# Mutating an antibody interface with ClpS

The starting design was an antibody Fv, modelled against the ATP-dependent Clp protease adaptor protein ClpS from Kutzneria.

Target sequence: MKQWQVVVHDDAVNFYAVVVDVLNRVGGLSYDNAIEAAKRIQETGMVAISSTSQHAAELTAVRLRGYGLDATIAWSKS

Starting design: VH: EVQLVESGGGLVQPGGSLRLSCAASGFNVRVARIHWVRQAPGKGLEWVASIHPDFDIISYADSVKGRFTISADTSKNTAYLQMNSLRAEDTAVYYCARERSRALDYWGQGTLVTVSS VL: DIQMTQSPSSLSASVGDRVTITCRASQSIDKALAWYQQKPGKAPKLLIYSASILQSGVPSRFSGSRSGTDFTLTISSLQPEDFATYYCQQSANETWTFGQGTKVEIK

This is the structural model for those sequences.
């Protein structure tokens, strides 16, 4: 399914537990999914989180950046 | 040991087609973002395209949109660049590279594509 | 697209000199800026990512900084092996762009 994504990238600053917490509270992921996403960031460098629209993805990315995470948006299948 | 090896470059006439391969080892292409970057002789670097196979995220530079297709075969741990409707200005060394931390931390040694009458 | 304006296009310096290369982004890119070194006939090598973070294995004489949309690569004491072309690159969105490069010649 094609949709807008919030892409969270690895960074040199945030501890794993902080990444999990921010993904859960701000990224809209369940705690278990936030754990899996944070593991994926650590192991492979990034994770993509589906969003409902470009505007929603942009807002989530801005909020994640406000909490110190490195976030961008992307469209799957261009 | 992370390694990328490009292949498939060569001489082709304008309007022709060529498929480049980027064979990766030391990491899983399925869960990585791979980029193609080209460099015309004596010129600077130009970003071409990227793919993240697992998330199905694909992007192209405007100069190649509609003519080039980036893809991956995760069973072979290999990314590809299908280049169609080639033009003289596509003549370049083509590199593939791996993304980490929104930068390109490992590069192949490049494969030369020459588009000439 | 975000344009990266790199200066100077070339420079000559002596071993031991401090060398400064700058890039300016046409719009805000936050810290999404990398620096690469390329020697003739070789692939580029990553030096700095996230504007100021040194890649593993890169000598500490290399450093990066940001002021707004202006980015600087500094080589604190130029060595003979630093003869190369340097490129900046922005990754703020899904369409990446490079600066045009700076050729550093050692005298």
């Amino acid at each position: 399914m094609k949709q807008w994504q919030v892409v969270v990238h690895d960074d040199a600053v945030n501890f794993y537990a902080v990444v999990v917490d921010v993904l859960n509270r701000v990224g809209g992921l369940s705690y278990d999914n936030a754990i899996e996403a944070a593991k994926r960031i650590q192991e492979t460098g990034m994770v993509a989180i589906s969003s409902t629209s470009q505007h929603a993805a942009e807002l989530t990315a801005v909020r994640l950046r406000g909490y110190g995470l490195d976030a961008t948006i992307a469209w799957s299948k261009s | 040991e992370v390694q990328l090896v490009e292949s498939g470059g060569g001489l082709v006439q304008p309007g022709g087609s060529l498929r480049l391969s980027c064979a990766a080892s030391g990491f899983n292409v399925r869960v990585a973002r791979i980029h193609w970057v080209r460099q015309a002789p004596g010129k600077g670097l130009e970003w071409v395209a990227s793919i993240h196979p697992d998330f199905d995220i694909i992007s192209y530079a405007d100069s190649v949109k509609g003519r080039f297709t980036i893809s991956a075969d995760t069973s072979k741990n290999t990314a590809y660049l299908q280049m169609n409707s080639l033009r003289a200005e596509d003549t370049a060394v083509y590199y593939c590279a791996r993304e980490r931390s929104r930068a390109l931390d490992y590069w192949g040694q490049g494969t030369l594509v020459t588009v000439s009458s | 697209d975000i344009q990266m304006t790199q200066s100077p296009s070339s420079l000559s310096a002596s071993v031991g000199d401090r060398v400064t290369i700058t890039c300016r982004a046409s719009q805000s890119i936050d810290k999404a800026l990398a620096w690469y070194q390329q020697k003739p006939g070789k692939a580029p090598k990553l030096l700095i990512y996230s504007a100021s973070i040194l890649q593993s294995g890169v000598p500490s004489r290399f450093s990066g900084s940001r002021s707004g949309t202006d980015f600087t690569l500094t080589i604190s004491s130029l060595q003979p092996e630093d003869f190369a072309t340097y490129y900046c690159q922005q990754s703020a969105n899904e369409t990446w762009t490079f600066g045009q490069g700076t050729k550093v010649e050692i005298k």

Residues are numbered sequentially along each chain, and binder residues are marked VH or VL. In CDR-H1 and CDR-H2, VH V31 met target T44, VH R33 and H52 met target M46, and VH F55 lay against target R40, V47 and A48. VH D54 formed a salt bridge with target R40. In CDR-H3, VH R100 hydrogen-bonded to the backbone of helical target residues E43 and T44, VH S101 bonded to target D10, and VH R102 paired with target D70.

All structures and binding changes were computed by a predictive model, not measured. Each trial was compared with the parent sequence, the best design up to that point, and only improvements were carried forward.

## Trial 1

VH V31I/F55A was predicted to reduce binding greatly. Isoleucine kept the contact with target T44, but alanine lost the ring's packing against target R40 and V47 and only grazed A48. The missing aromatic surface probably mattered, although VH R100 also shifted its hydrogen bonding.

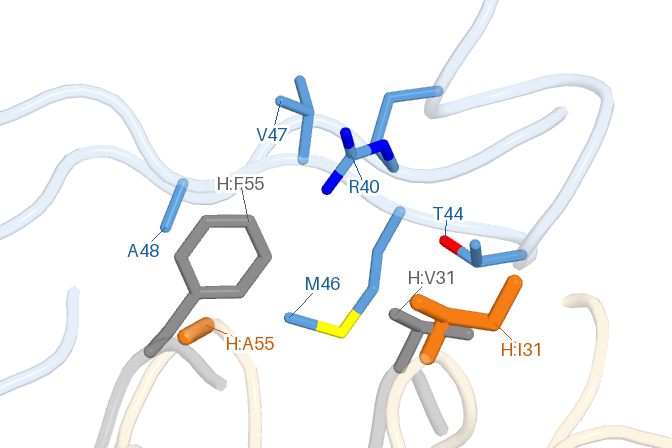
VH F55A/V31I near target R40, T44, V47 and A48, with old side chains gray, new ones orange and target residues blue. Only one of the repeated predictions is pictured each time, with dashes for its possible hydrogen bonds; some don't hold up in repeat predictions, and the text doesn't count them.

## Trial 2

For VH V31L/F55W/R100E with VL Y49F, the prediction was a large loss of binding. Tryptophan packed broadly, leucine loosened from target T44, and the VL framework ring still brushed target A12. Glutamate gave up arginine's backbone bonds and sat near target D10, which VH S101 released. Repulsion between the acids may have contributed.

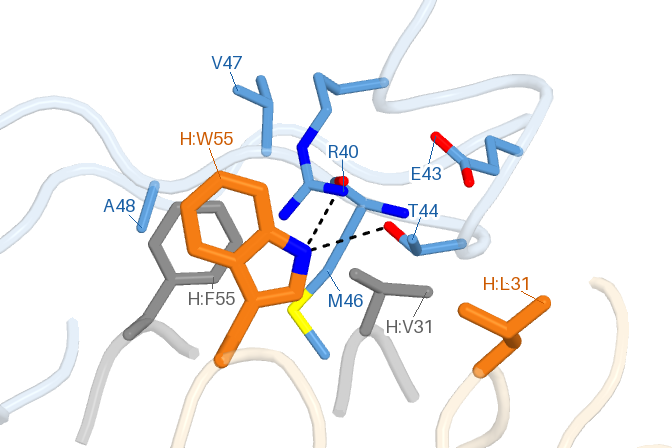
VH F55W/V31L near target R40, T44, M46 and A48.

## Trial 3

VH R33H/E99T/R102N yielded a binder expected to grip far less firmly than the parent sequence. The model could not place it reliably. VH E99 had only skimmed target H9, but the arginines had supplied packing against target M46 and the salt bridge to D70, which neutral asparagine cannot form.

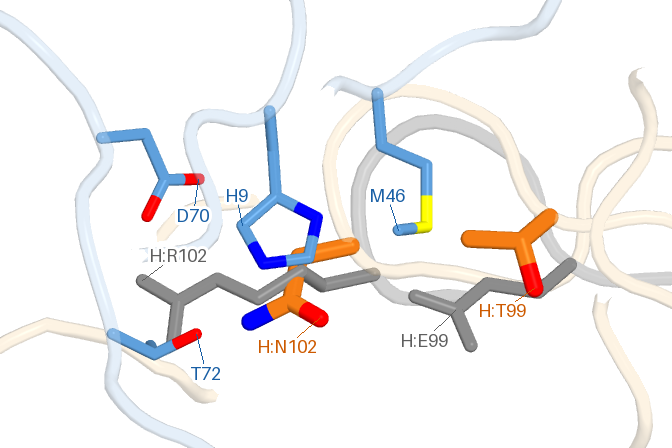
VH R102N/E99T with target H9, D70 and T72.

## Trial 4

Predicted binding fell after VH I58V with VL E94M. Methionine in CDR-L3 kept glutamate's contact with target A74 and added W75, while VH position 58 stayed off the target. The contacts did not explain the loss.

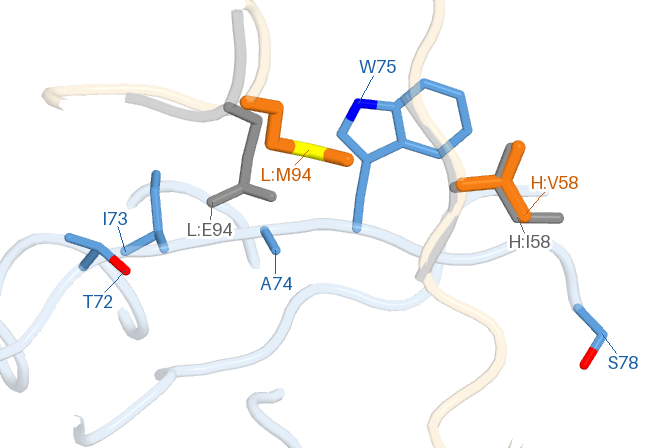
VL E94M and VH I58V with target A74 and W75.

## Trial 5

The computed result for VH F55Y/E99Q with VL N93Q was a gain in binding, making this the parent sequence. Tyrosine preserved the ring's packing, extended it to target M46, and hydrogen-bonded to target R40 and the A48 backbone. Its own backbone bonded to target S76. Neither glutamine added a contact, so the hydroxyl-bearing ring was the likeliest contributor, though it was not tested alone.

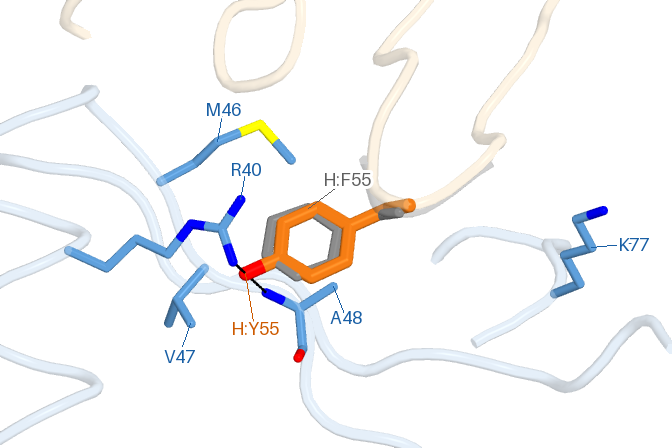
VH F55Y beside target R40, M46, V47 and A48.

## Trial 6

VH N28T/R33M/S101T with VL D30E gave a binder predicted to grip more firmly, and all four mutations were retained. VH T101 kept the backbone bond to target D10, trading serine's side-chain bond for packing. The longer VL E30 in CDR-L1 reached target R65 to form a salt bridge. VH M33 met target M46 only lightly, and VH T28 stayed clear.

Nearby, VH Y55 gained a backbone bond with target K77 and VH D56 engaged target K2, while VL I53 and E94 loosened their contacts. The gain could not be assigned to one mutation.

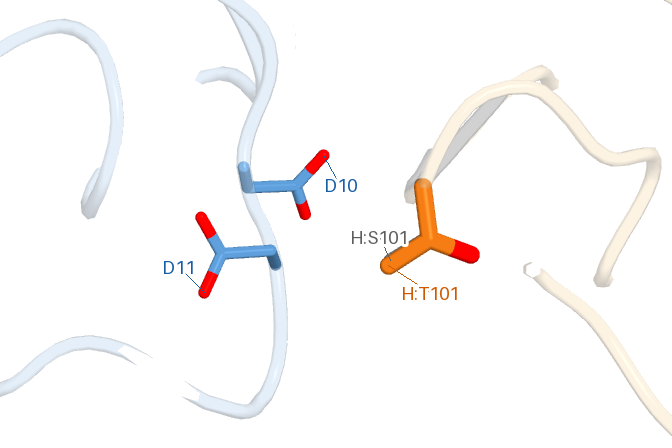
VH S101T beside target D10 and D11.

## Trial 7

Modelled binding dropped sharply after VH Y55L/R100Y with VL Q93G. Leucine retained target A48 and the K77 backbone bond but lost tyrosine's side-chain hydrogen bonds and wider packing. VH Y100 left the target helix, and VH T101 released target D10. VL position 93 remained out of contact, suggesting that the VH changes were responsible.

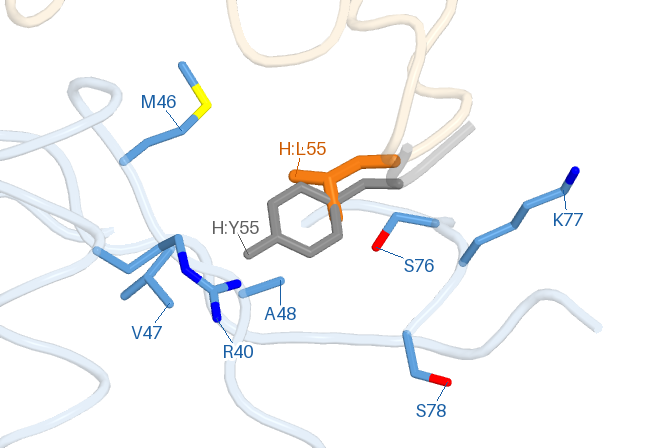
VH Y55L near target R40, M46, A48 and K77.

## Trial 8

The prediction for VH Y55V/D56S with VL E30Y was a large loss of binding. Valine packed only against target A48, serine lost the salt bridge to target K2, and VL Y30 lost the one to target R65. Removing acids that faced basic residues probably compounded the loss of the ring.

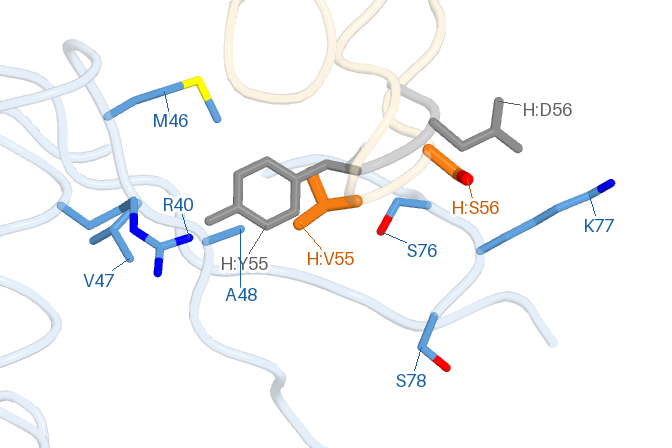
VH Y55V/D56S near target M46, A48, S76 and K77.

## Trial 9

VH Y55D/R102S with VL E94D produced a binder expected to hold far more weakly, and its placement was uncertain. Aspartate offers little to the nonpolar target patch of M46, V47 and A48, and serine cannot replace the charge pairing with target D70. VL E94 had no stable contact to lose.

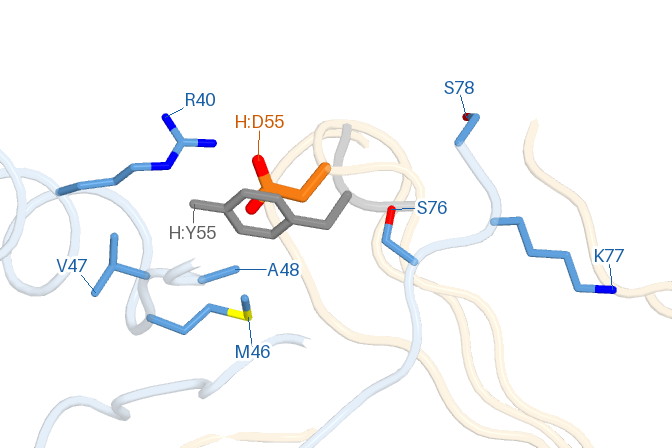
VH Y55D with target R40, M46, V47 and A48.

## Trial 10

Predicted binding was greatly reduced after VH V31K/R100S/R102H, and no dependable complex emerged. Lysine replaced a compact contact with target T44 by a long, charged side chain. Serine and histidine are shorter than arginine and largely neutral, so they probably could not maintain the links to the target helix and D70.

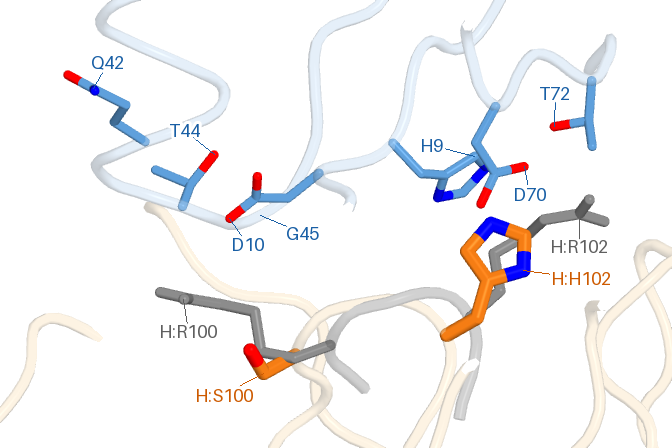
VH R102H/R100S with target H9, T44, G45 and D70.

## Trial 11

For VH V31S/Y55W/I57L with VL E94F, the model indicated a loss of binding. Serine and leucine preserved their predecessors' contacts, and phenylalanine grazed target A74. Tryptophan spread onto target V7 and S78 but lacked tyrosine's bonds to R40 and A48, while VH H52 and R102 lost some packing. Extra surface apparently did not compensate.

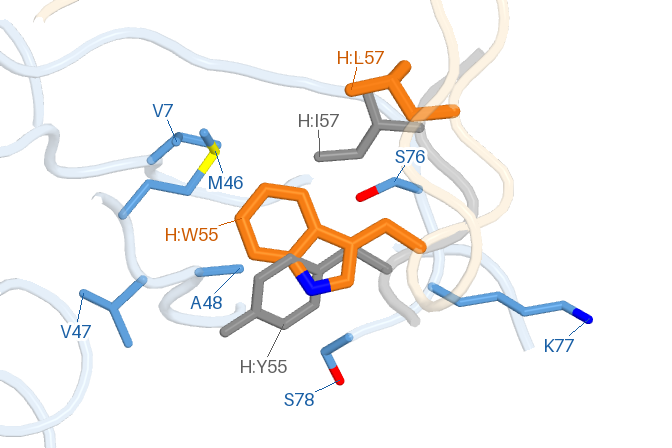
VH Y55W/I57L beside target V7, M46, A48 and S76.

## Trial 12

VH Y55M/D56I/I57S/R100I yielded a binder predicted to grip far less firmly, with no trustworthy docking position. The mutations removed the tyrosine ring, the charge facing target K2, the branched side chain over target A74 and S76, and the arginine at the target helix. Their effects could not be separated.

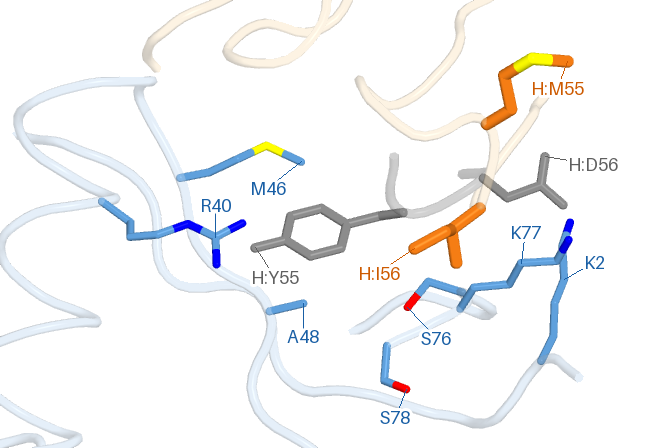
VH Y55M/D56I laid onto the parent sequence's pose, with target K2, R40, M46 and A48.

## Trial 13

Computed binding fell steeply after VH D54P/D56Y, and the binder's position was unresolved. In the parent sequence, VH D54 only brushed target K77, whereas VH D56 paired with target K2. Tyrosine removed that charge, and proline may have distorted CDR-H2 beside VH Y55.

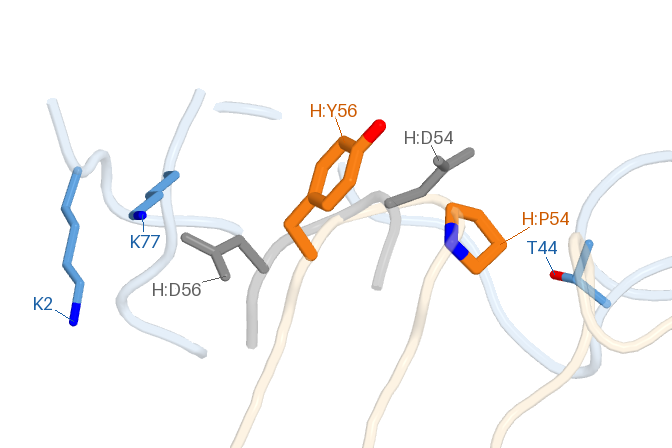
VH D56Y/D54P with target K2 and K77.

## Trial 14

The modelled outcome for VH V31T/I57R/T101N with VL I53G was a large loss of binding. Arginine exchanged packing against target A74 and S76 for hydrogen bonds to Q5 and S76. VH Y55 and D56 lost their backbone bonds to target K77 and K2, suggesting a displaced CDR-H2. Threonine still met target T44, asparagine kept only the backbone bond to target D10, and glycine in CDR-L2 lost a light contact with target A12.

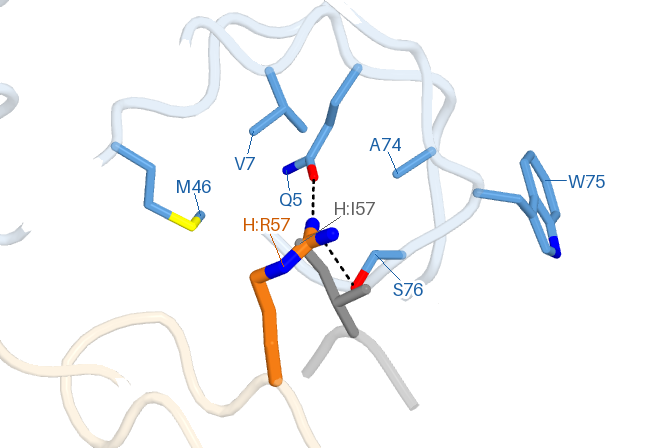
VH I57R near target Q5, M46, A74 and S76.

## Trial 15

VH R100P/R102E gave a binder expected to grip much more weakly, and the model found no reliable arrangement. Proline cannot donate arginine's hydrogen bonds to the target helix, and glutamate would bring a like charge toward target D70. Either could have unsettled CDR-H3.

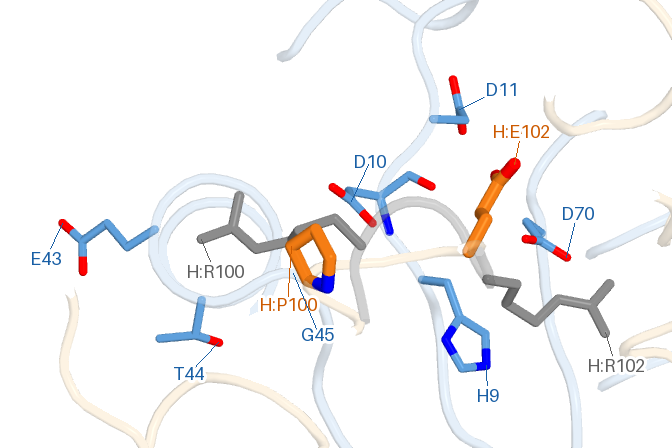
VH R100P/R102E laid onto the parent sequence's pose, with target D10, E43, T44 and D70.

## Trial 16

Predicted binding was much weaker after VH V31I/Y55R/R102E, leaving the complex poorly defined. Isoleucine only modestly enlarged the side chain facing target T44. The charges were more probable causes, since arginine replaced a ring near target R40 and K77, and glutamate again reversed the partner of target D70.

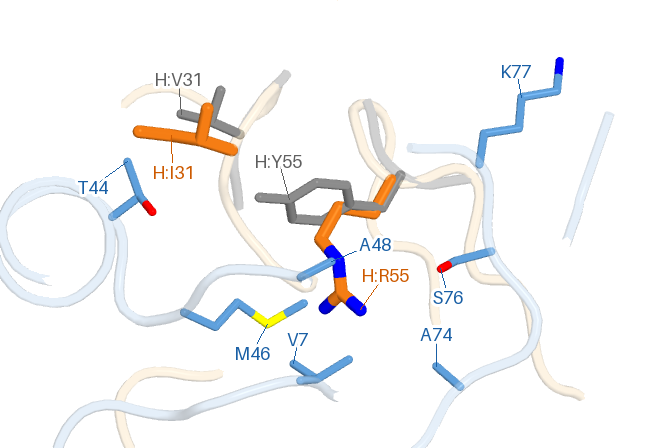
VH Y55R/V31I laid onto the parent sequence's pose, with target T44, M46, A48 and K77.

## Trial 17

For VH D56Y/R100H with VL E30D, the prediction was a large loss of binding. Tyrosine lay against target K77 and S78 but abandoned K2. Histidine kept the packing against target T44 and G45 and bonded to D10, yet lost the helix backbone bonds, and VH T101 lost its bond to target D10. VL D30 no longer met target R65, consistent with aspartate being too short.

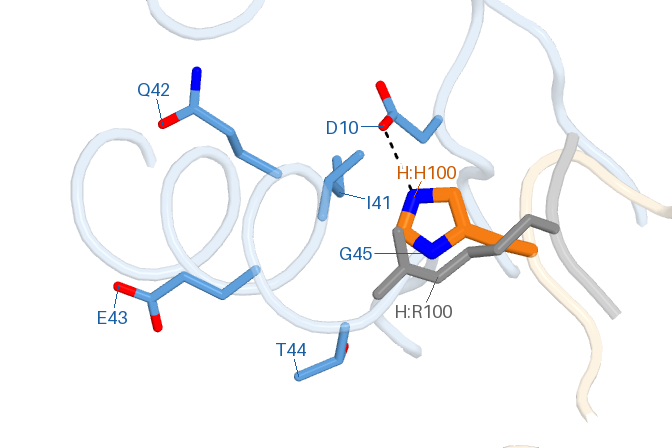
VH R100H near target D10, E43, T44 and G45.

## Trial 18

VL A32S/Y49L yielded a binder predicted to grip more firmly, and it became the parent sequence. Serine in CDR-L1 made no stable contact, and the framework leucine met target A12 more lightly than tyrosine had. However, VL I53 settled against target A12, VH T101 reached target D11, and VH Y55 reached target S78. The benefit may therefore have been indirect.

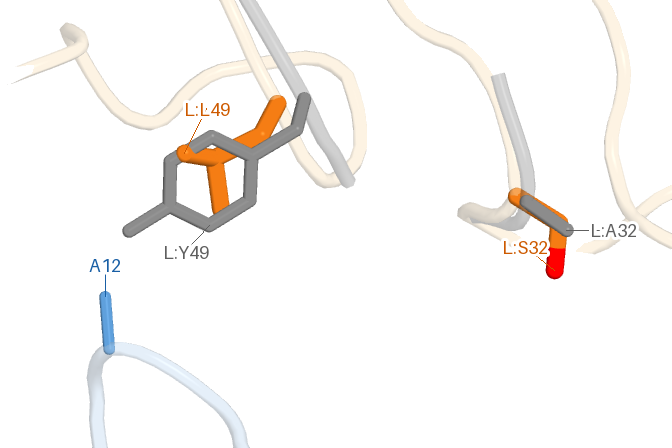
VL Y49L/A32S with target A12.

## The resulting design and what ClpS asks of a binder

The best design carried VH N28T/R33M/F55Y/E99Q/S101T and VL D30E/A32S/Y49L/N93Q. Its interface was modelled confidently, and its predicted binding was far better than that of the starting design.

Final sequence: VH: EVQLVESGGGLVQPGGSLRLSCAASGFTVRVAMIHWVRQAPGKGLEWVASIHPDYDIISYADSVKGRFTISADTSKNTAYLQMNSLRAEDTAVYYCARQRTRALDYWGQGTLVTVSS VL: DIQMTQSPSSLSASVGDRVTITCRASQSIEKSLAWYQQKPGKAPKLLILSASILQSGVPSRFSGSRSGTDFTLTISSLQPEDFATYYCQQSAQETWTFGQGTKVEIK

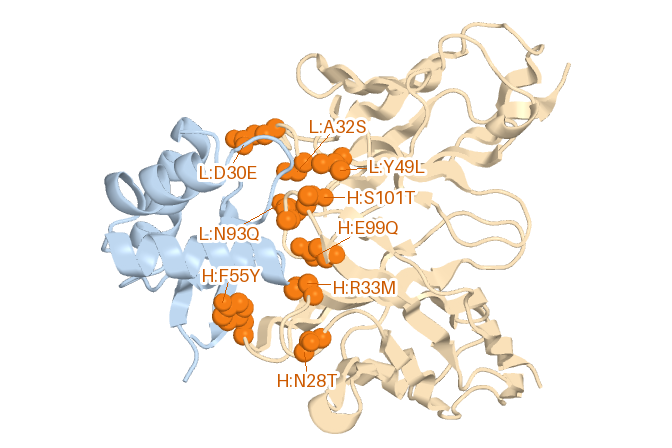
The whole final complex, with the target pale blue, the binder pale orange and side chains that differ from the start as orange spheres.

Because mutations came in groups, preferences at single positions remain inferences. The predictions favored tyrosine at VH 55, covering target M46, V47 and A48 while hydrogen-bonding to the backbone. They also favored arginine at VH 100, for the backbone of target E43 and T44, and at VH 102, for target D70. Every variant that replaced either arginine suffered a large predicted loss.

Around this core, the predictions favored acids at VH 54 and 56 facing target R40 and K2, and glutamate at VL 30 reaching target R65. Valine at VH 31, isoleucine at VH 57 and threonine at VH 101 suited target T44, A74 and D10, respectively. They argued against small, aliphatic or charged residues at VH 55, acids near target D10 and D70, and proline at VH 54 or 100.